User: How can a binder meet a surface where oily side chains lie among charged ones, given that burying a charge costs it its water? The target is a DUF4911 domain-containing protein from Calditrichota.

Target sequence: MQNLIKEMQKVKVYELEPQQLDDLLASAEIIFERDTLISGFIRILKYNNYFITQETTDKNKVVLRLYKSEEEARALVNDHLDTYDQMWDGCGCRVDYYA

Starting 94-residue minibinder: SSNFSLELKKVVEKMSDEELRKEFRIALEEIKELPSFLTMVNLYALIQELIERMSKEEAREFLERIIRELEKLPGEAYKIFVQFLKGLLARVNQ

Backbone model:
Amino acid sequence: MQNLIKEMQKVKVYELEPQQLDDLLASAEIIFERDTLISGFIRILKYNNYFITQETTDKNKVVLRLYKSEEEARALVNDHLDTYDQMWDGCGCRVDYYA
Amino acid sequence: SSNFSLELKKVVEKMSDEELRKEFRIALEEIKELPSFLTMVNLYALIQELIERMSKEEAREFLERIIRELEKLPGEAYKIFVQFLKGLLARVNQ
């Protein structure tokens, strides 16, 4: 985990090997998760004083971003969720995918 | 700002035209490699601000071009994102 944090500090977005996801989820605390439907779960993970957003793309890539505080990570995710709801409202297609 | 005191839209609205177009190109390439919740929302917010700064004709052509580009890509995420863009296109045509 500490080596992963070190590597994540060097980049804006870190691609984790898909087979490493279970080990990551076992090593960190899931403090938030939401099913986005089209790209799986968006999660916030806590490890020591680090906070990580974890998502899996439609192409089965695991993508991590590093944050210095829980407040920072939660604010970013909640802000994006608010916009995501507006995207669904704007297209009039929510029933086609959620139902 | 990355400090979370600002909504995504407020951050994007304060970008210069040059910064906005740069961020759009980065986000568009990112979604082609990493179609995820975060990358789709980021790209949508950038597109929404770009079309606010365009004439109706420019916005229509811009959205139609992006839709054509993304429609070619395999995956359900792109199909759904195209529906989000068609929603924007409908608002431009009003």
């Amino acid at each position: 985990m500490q080596n992963l944090i070190k590597e994540m500090q060097k980049v804006k977005v870190y691609e984790l090997e898909p087979q490493q996801l279970d080990d990551l989820l076992a090593s960190a605390e899931i403090i938030f998760e939401r099913d986005t439907l089209i790209s799986g779960f968006i999660r916030i993970l806590k490890y020591n004083n680090y906070f990580i957003t974890q998502e899996t793309t439609d192409k089965n890539k695991v993508v991590l971003r590093l944050y210095k505080s829980e407040e920072e990570a939660r604010a970013l995710v909640n802000d994006h969720l608010d916009t995501y709801d507006q995207m669904w409202d704007g297209c009039g297609c929510r029933v086609d995918y959620y139902a | 700002s990355s400090n979370f005191s600002l909504e995504l839209k407020k951050v994007v609205e304060k970008m210069s035209d040059e910064e906005l177009r740069k961020e759009f190109r980065i986000a568009l390439e990112e979604i082609k490699e990493l179609p995820s919740f975060l990358t789709m929302v980021n790209l949508y917010a950038l597109i929404q601000e770009l079309i606010e700064r365009m004439s109706k004709e420019e916005a229509r052509e811009f959205l139609e071009r992006i839709i054509r580009e993304l429609e070619k890509l395999p995956g359900e995420a792109y199909k759904i994102f195209v529906q989000f863009l068609k929603g924007l296109l409908a608002r431009v045509n009003q």

Reply: Shape and chemistry both have to be weighed, position by position. Every structure here is predicted, and each binding outcome is computed from the modelled interface rather than measured.

User: Binder loop residue S5 has no steady target contact. Does S5E gain or lose affinity against the starting design, our running best?

Reply: It loses a great deal of predicted affinity. No reliable pose emerges, so contacts cannot explain why, though repulsion from target D79 is conceivable.

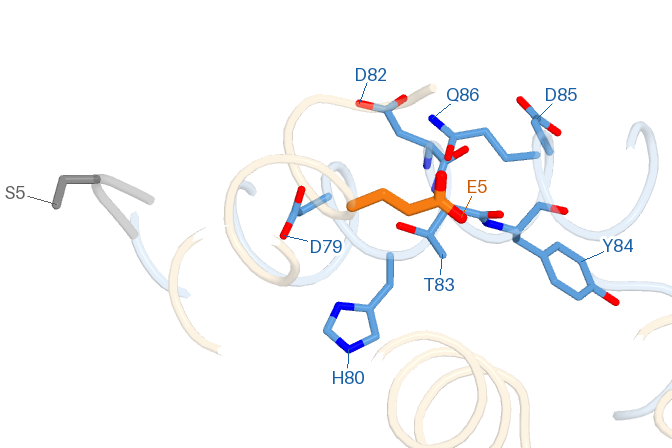
S5E laid onto the earlier pose, with the old side chain gray, the new one orange and target residues, including D79, H80 and D82, blue. Only one of the repeated predictions is pictured each time, with dashes for its possible hydrogen bonds; the description keeps to bonds found in a majority of the models.

User: Binder L8, in helix 1, touches target H80 and makes a backbone hydrogen bond to D79. Is the L8A mutant less sticky?

Reply: Yes, far less sticky in the prediction. Alanine only grazes target D79, the pose shifts, and hydrogen bonds to E55 disappear. Leucine's bulk probably helps seat the binder.

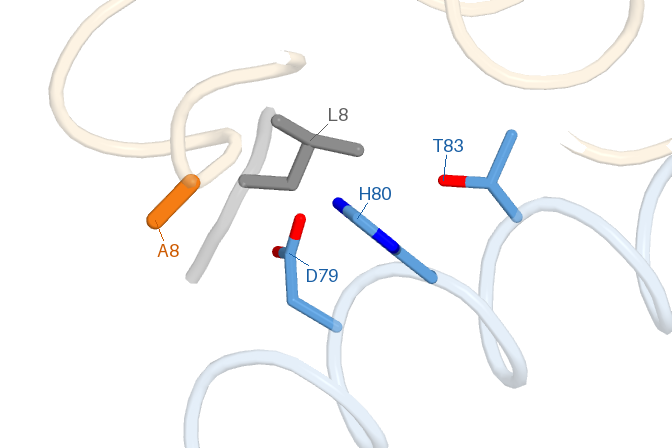
L8A beside target D79, H80 and T83.

User: Binder G75, in a loop, skims target D58, while binder I80, in helix 5, contacts target I38, W88 and Y97. Does G75R with I80L strengthen binding?

Reply: No, predicted binding roughly matches the running best, so neither is kept. Arginine forms a salt bridge with target D58 but approaches positive K59, while leucine retains target W88 and Y97 and loses I38. Gains and losses may cancel.

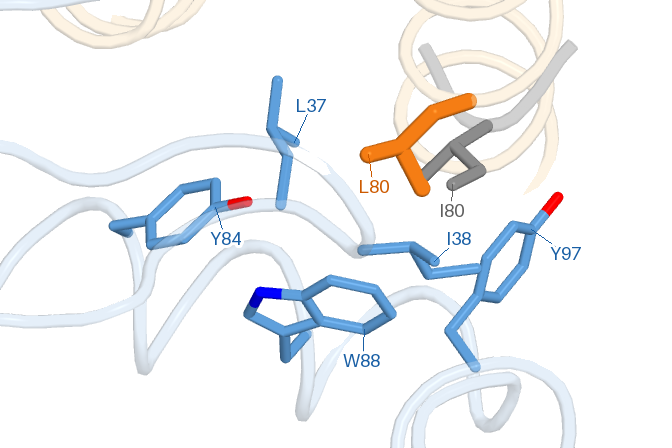
I80L beside target I38, W88 and Y97.

User: Binder F84, in helix 5, nestles against target Y84, M87, W88 and C91. Is F84E an improvement or a regression?

Reply: A large predicted regression, with no dependable pose. This oily patch probably cannot compensate a carboxylate for its lost water.

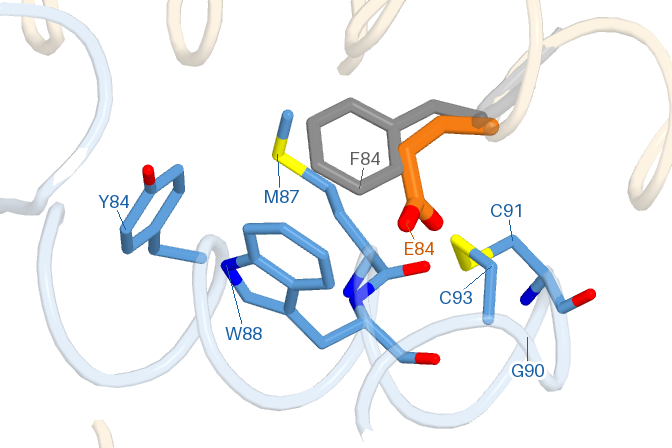
F84E laid onto the earlier pose, near target Y84, M87, W88 and C91.

User: Binder F37, in helix 3, contacts target T36, I42, H80, L81 and Y84, its backbone hydrogen-bonding to E55. How does F37L affect binding strength?

Reply: Computed strength falls sharply. Leucine keeps the backbone bond but loses target I42 and H80, suggesting that this pocket needs the ring's size as well as its oiliness.

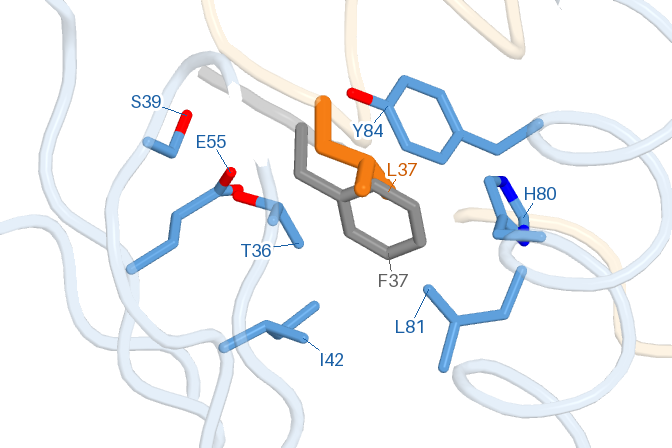
F37L among target T36, I42, H80, L81 and Y84.

User: Next door, binder L38 lies against target I42, E55, R65 and H80, also with a backbone bond to E55. How does binding shift, if at all, with L38N?

Reply: It shifts far downward in the model. Asparagine merely brushes target E55, R65 and H80, and seems too polar to replace leucine's packing.

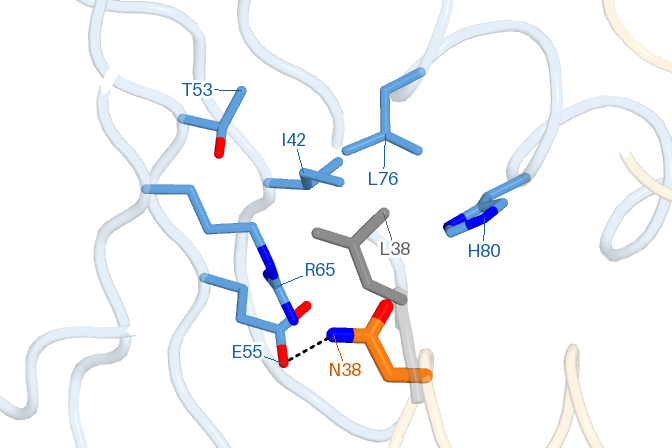
L38N near target I42, E55, R65 and H80.

User: Does L38K, replacing that same leucine, gain or lose affinity?

Reply: It loses heavily in predicted affinity. Lysine rests against target R65, bringing like charges together, and the I42 contact is gone. Repulsion plausibly compounds the lost packing.

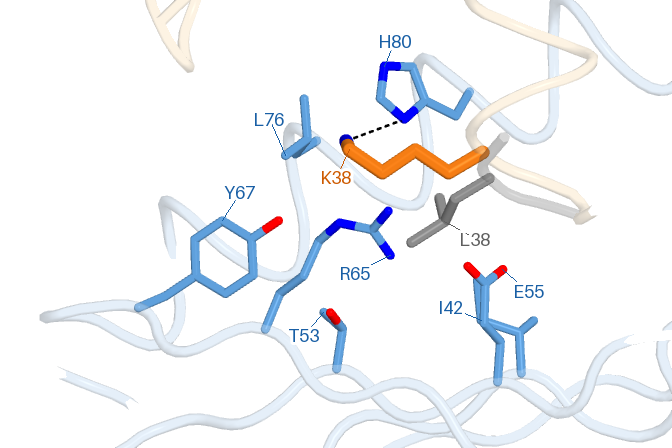
L38K near target E55, R65 and Y67.

User: Binder L34, in helix 2, leans on target V63. Does L34D make the binder less sticky?

Reply: Yes, it is predicted to be much less sticky. Aspartate hydrogen-bonds to target T57 and the D58 backbone, but leaves V63 and sits near D58's negative charge. The new bonds apparently cannot offset this and the loss of bonds to target E55.

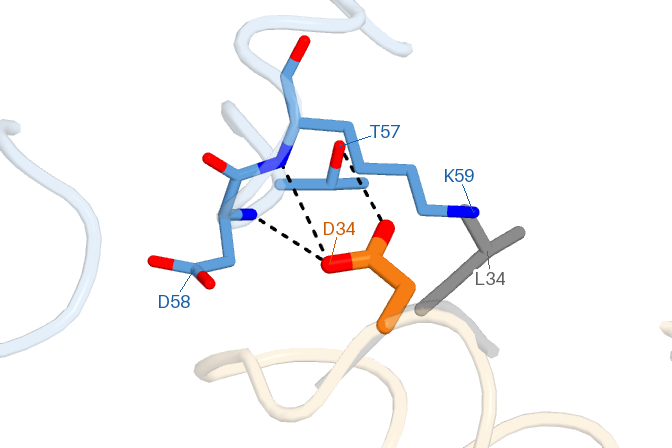
L34D, with the old binder laid onto the new pose, near target T57, D58 and K59.

User: Binder V41, in helix 3, fits among target H80, T83, Y84 and M87. Does V41N bring stronger binding?

Reply: No, modelled binding weakens greatly, and the binder's placement becomes uncertain. Burying an amide without suitable hydrogen-bond partners is a likely cause.

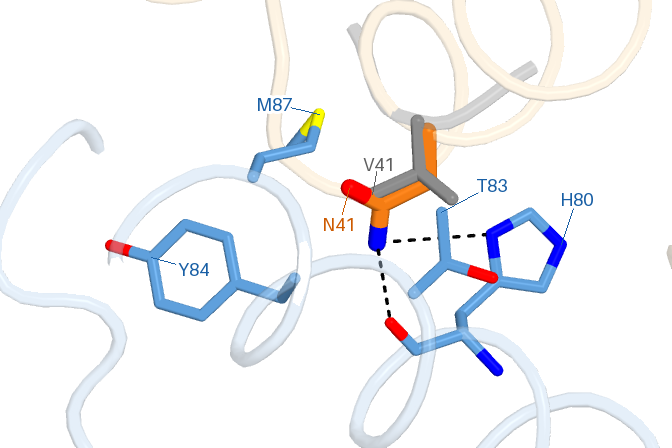
V41N with target H80, T83, Y84 and M87.

User: Back at binder L38, which touches target I42, E55, R65 and H80, is L38E an improvement or a regression?

Reply: A large computed regression. Glutamate forms a salt bridge with target R65 but lies close to negative E55. With neutral polar, positive and negative replacements all faring badly, this position appears to need nonpolar packing despite its charged neighbours.

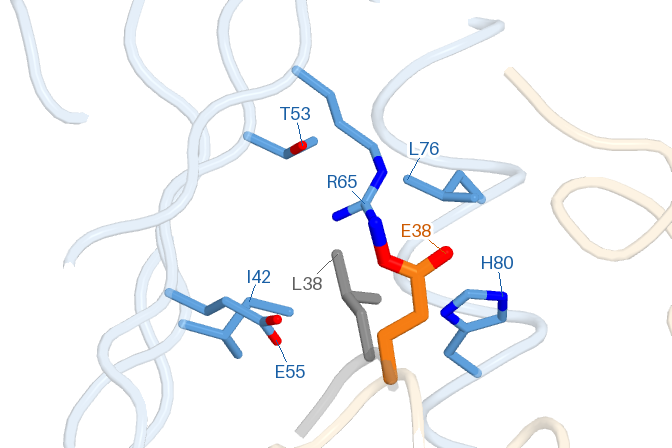
L38E near target E55, R65 and H80.

User: Binder L8 meets target D79 and H80, and binder F84 meets the patch around target W88. What is the impact of L8Y with F84W?

Reply: Predicted binding strength drops steeply, leaving no trustworthy pose. Either larger side chain might crowd the interface, but their effects cannot be separated.

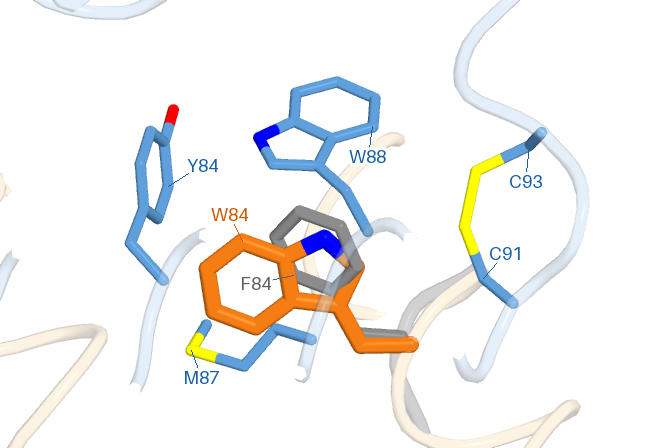
F84W laid onto the earlier pose, near target Y84, M87 and W88.

User: Binder G87, in helix 5, lightly touches target G90 and C91. Does binding shift with G87H?

Reply: It shifts downward in the prediction. Histidine settles against target C91, but binder V41 loses target M87 and binder I80 loses target Y97. The added bulk may pry those contacts apart.

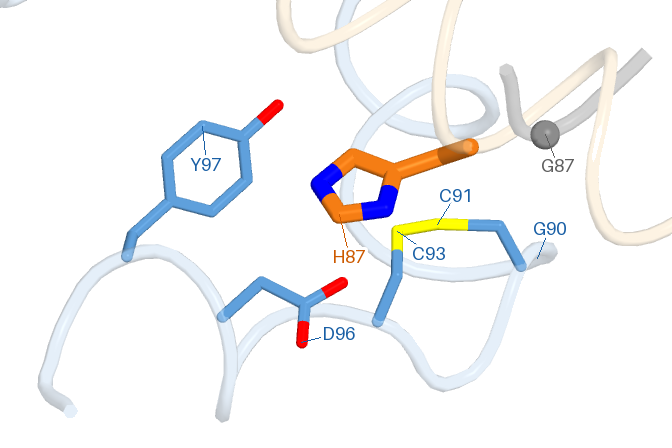
G87H near target G90, C91 and Y97.

User: Binder P35, in the loop before helix 3, rests on target T57 and K59. Does P35G gain or lose affinity?

Reply: It gains predicted affinity and becomes the running best. Glycine itself only skims target S39 and T57, but binder E33, L34 and S36 gain hydrogen bonds to target K61, T57 and R65, respectively. A freer backbone probably lets the loop settle, outweighing binder E30's lost salt bridge to target R65.

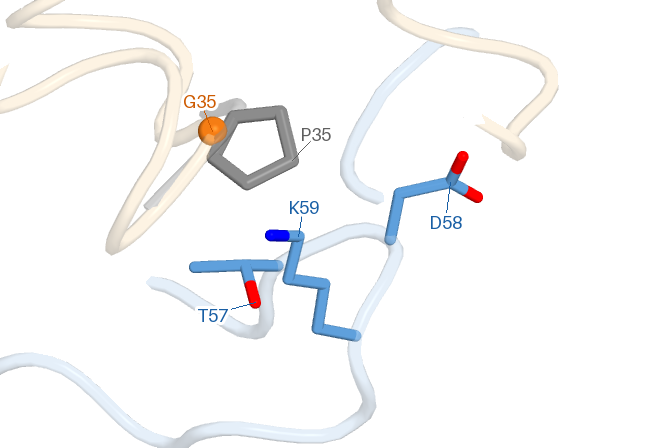
P35G beside target T57, D58 and K59.

User: Binder E76, in helix 5, makes a backbone hydrogen bond to target D58. Does adding E76K leave the binder less sticky?

Reply: No, it is predicted to be stickier, and the replacement is carried forward. Lysine keeps that bond and adds contact with target L37. Removing a negative charge near target D58 may also help.

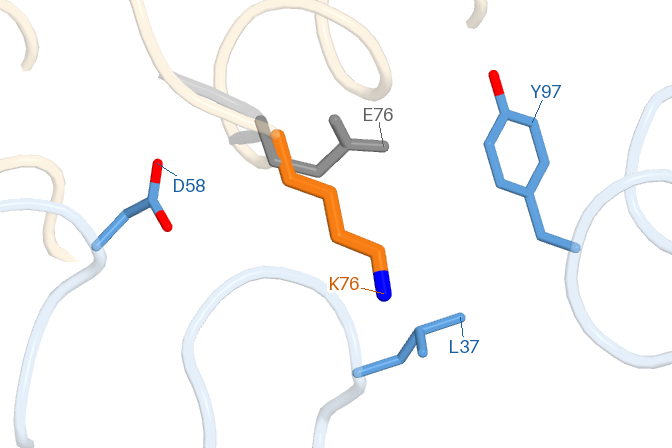
E76K near target L37, D58 and Y97.

User: In helix 3, binder M40 touches target I38, and binder N42 hydrogen-bonds to target H80. Does M40F with N42D bind more strongly than the running best?

Reply: Yes, stronger binding is predicted, and both are kept. Phenylalanine covers target I38 and S39, while aspartate preserves the bond to target H80. Binder F81 and F84 also reach target I38. Closer aromatic packing could explain the gain, though neither replacement is tested alone.

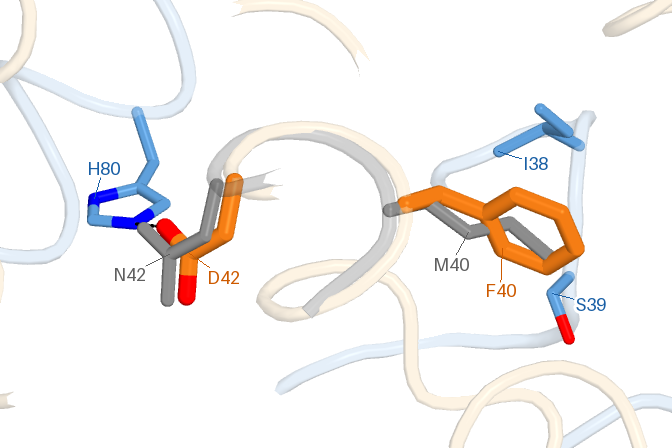
M40F and N42D with target I38, S39 and H80.

User: Binder loop residue L6 hardly reaches target D79. Is L6K an improvement or a regression?

Reply: Neither; its predicted binding is about on par, and it is not kept. Lysine likewise just grazes target D79, presumably too peripheral to matter.

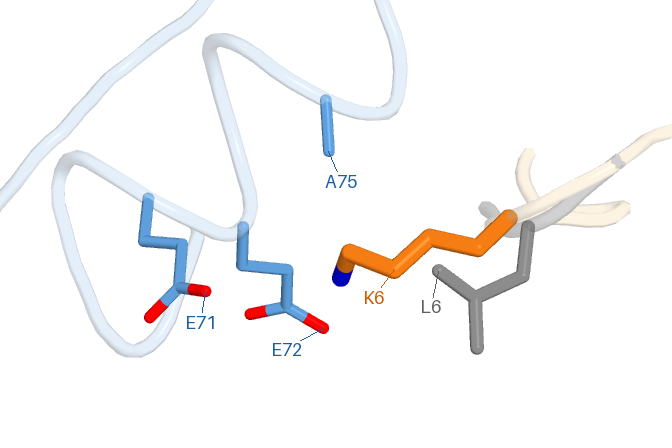
L6K near target E71, E72 and A75.

User: Which design is best overall?

Reply: The mutant carrying P35G, M40F, N42D and E76K, which has a confidently modelled interface and far better predicted binding than the start.

Its sequence: SSNFSLELKKVVEKMSDEELRKEFRIALEEIKELGSFLTFVDLYALIQELIERMSKEEAREFLERIIRELEKLPGKAYKIFVQFLKGLLARVNQ

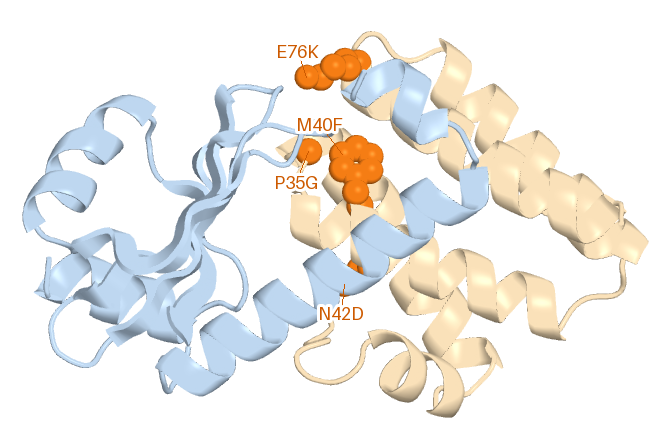
The whole final complex, with the target pale blue, the binder pale orange and side chains that differ from the start as orange spheres.

User: What does this target want from a binder?

Reply: The predictions favor closely fitted nonpolar anchors: binder F37 against target L81 and Y84, binder L38 against target I42, and binder V41 and F84 against target Y84 and M87. Leucines at binder positions 8 and 34 appear to support them.

Around these, they favor glycine at binder position 35, lysine at 76, and F40 together with D42, facing target I38 and H80. They disfavor shrinking binder L8 or F37, enlarging L8 and F84 together, histidine at 87 and glutamate at 5. Above all, they disfavor polar or charged side chains at binder positions 34, 38, 41 and 84, even where a new hydrogen bond or salt bridge forms.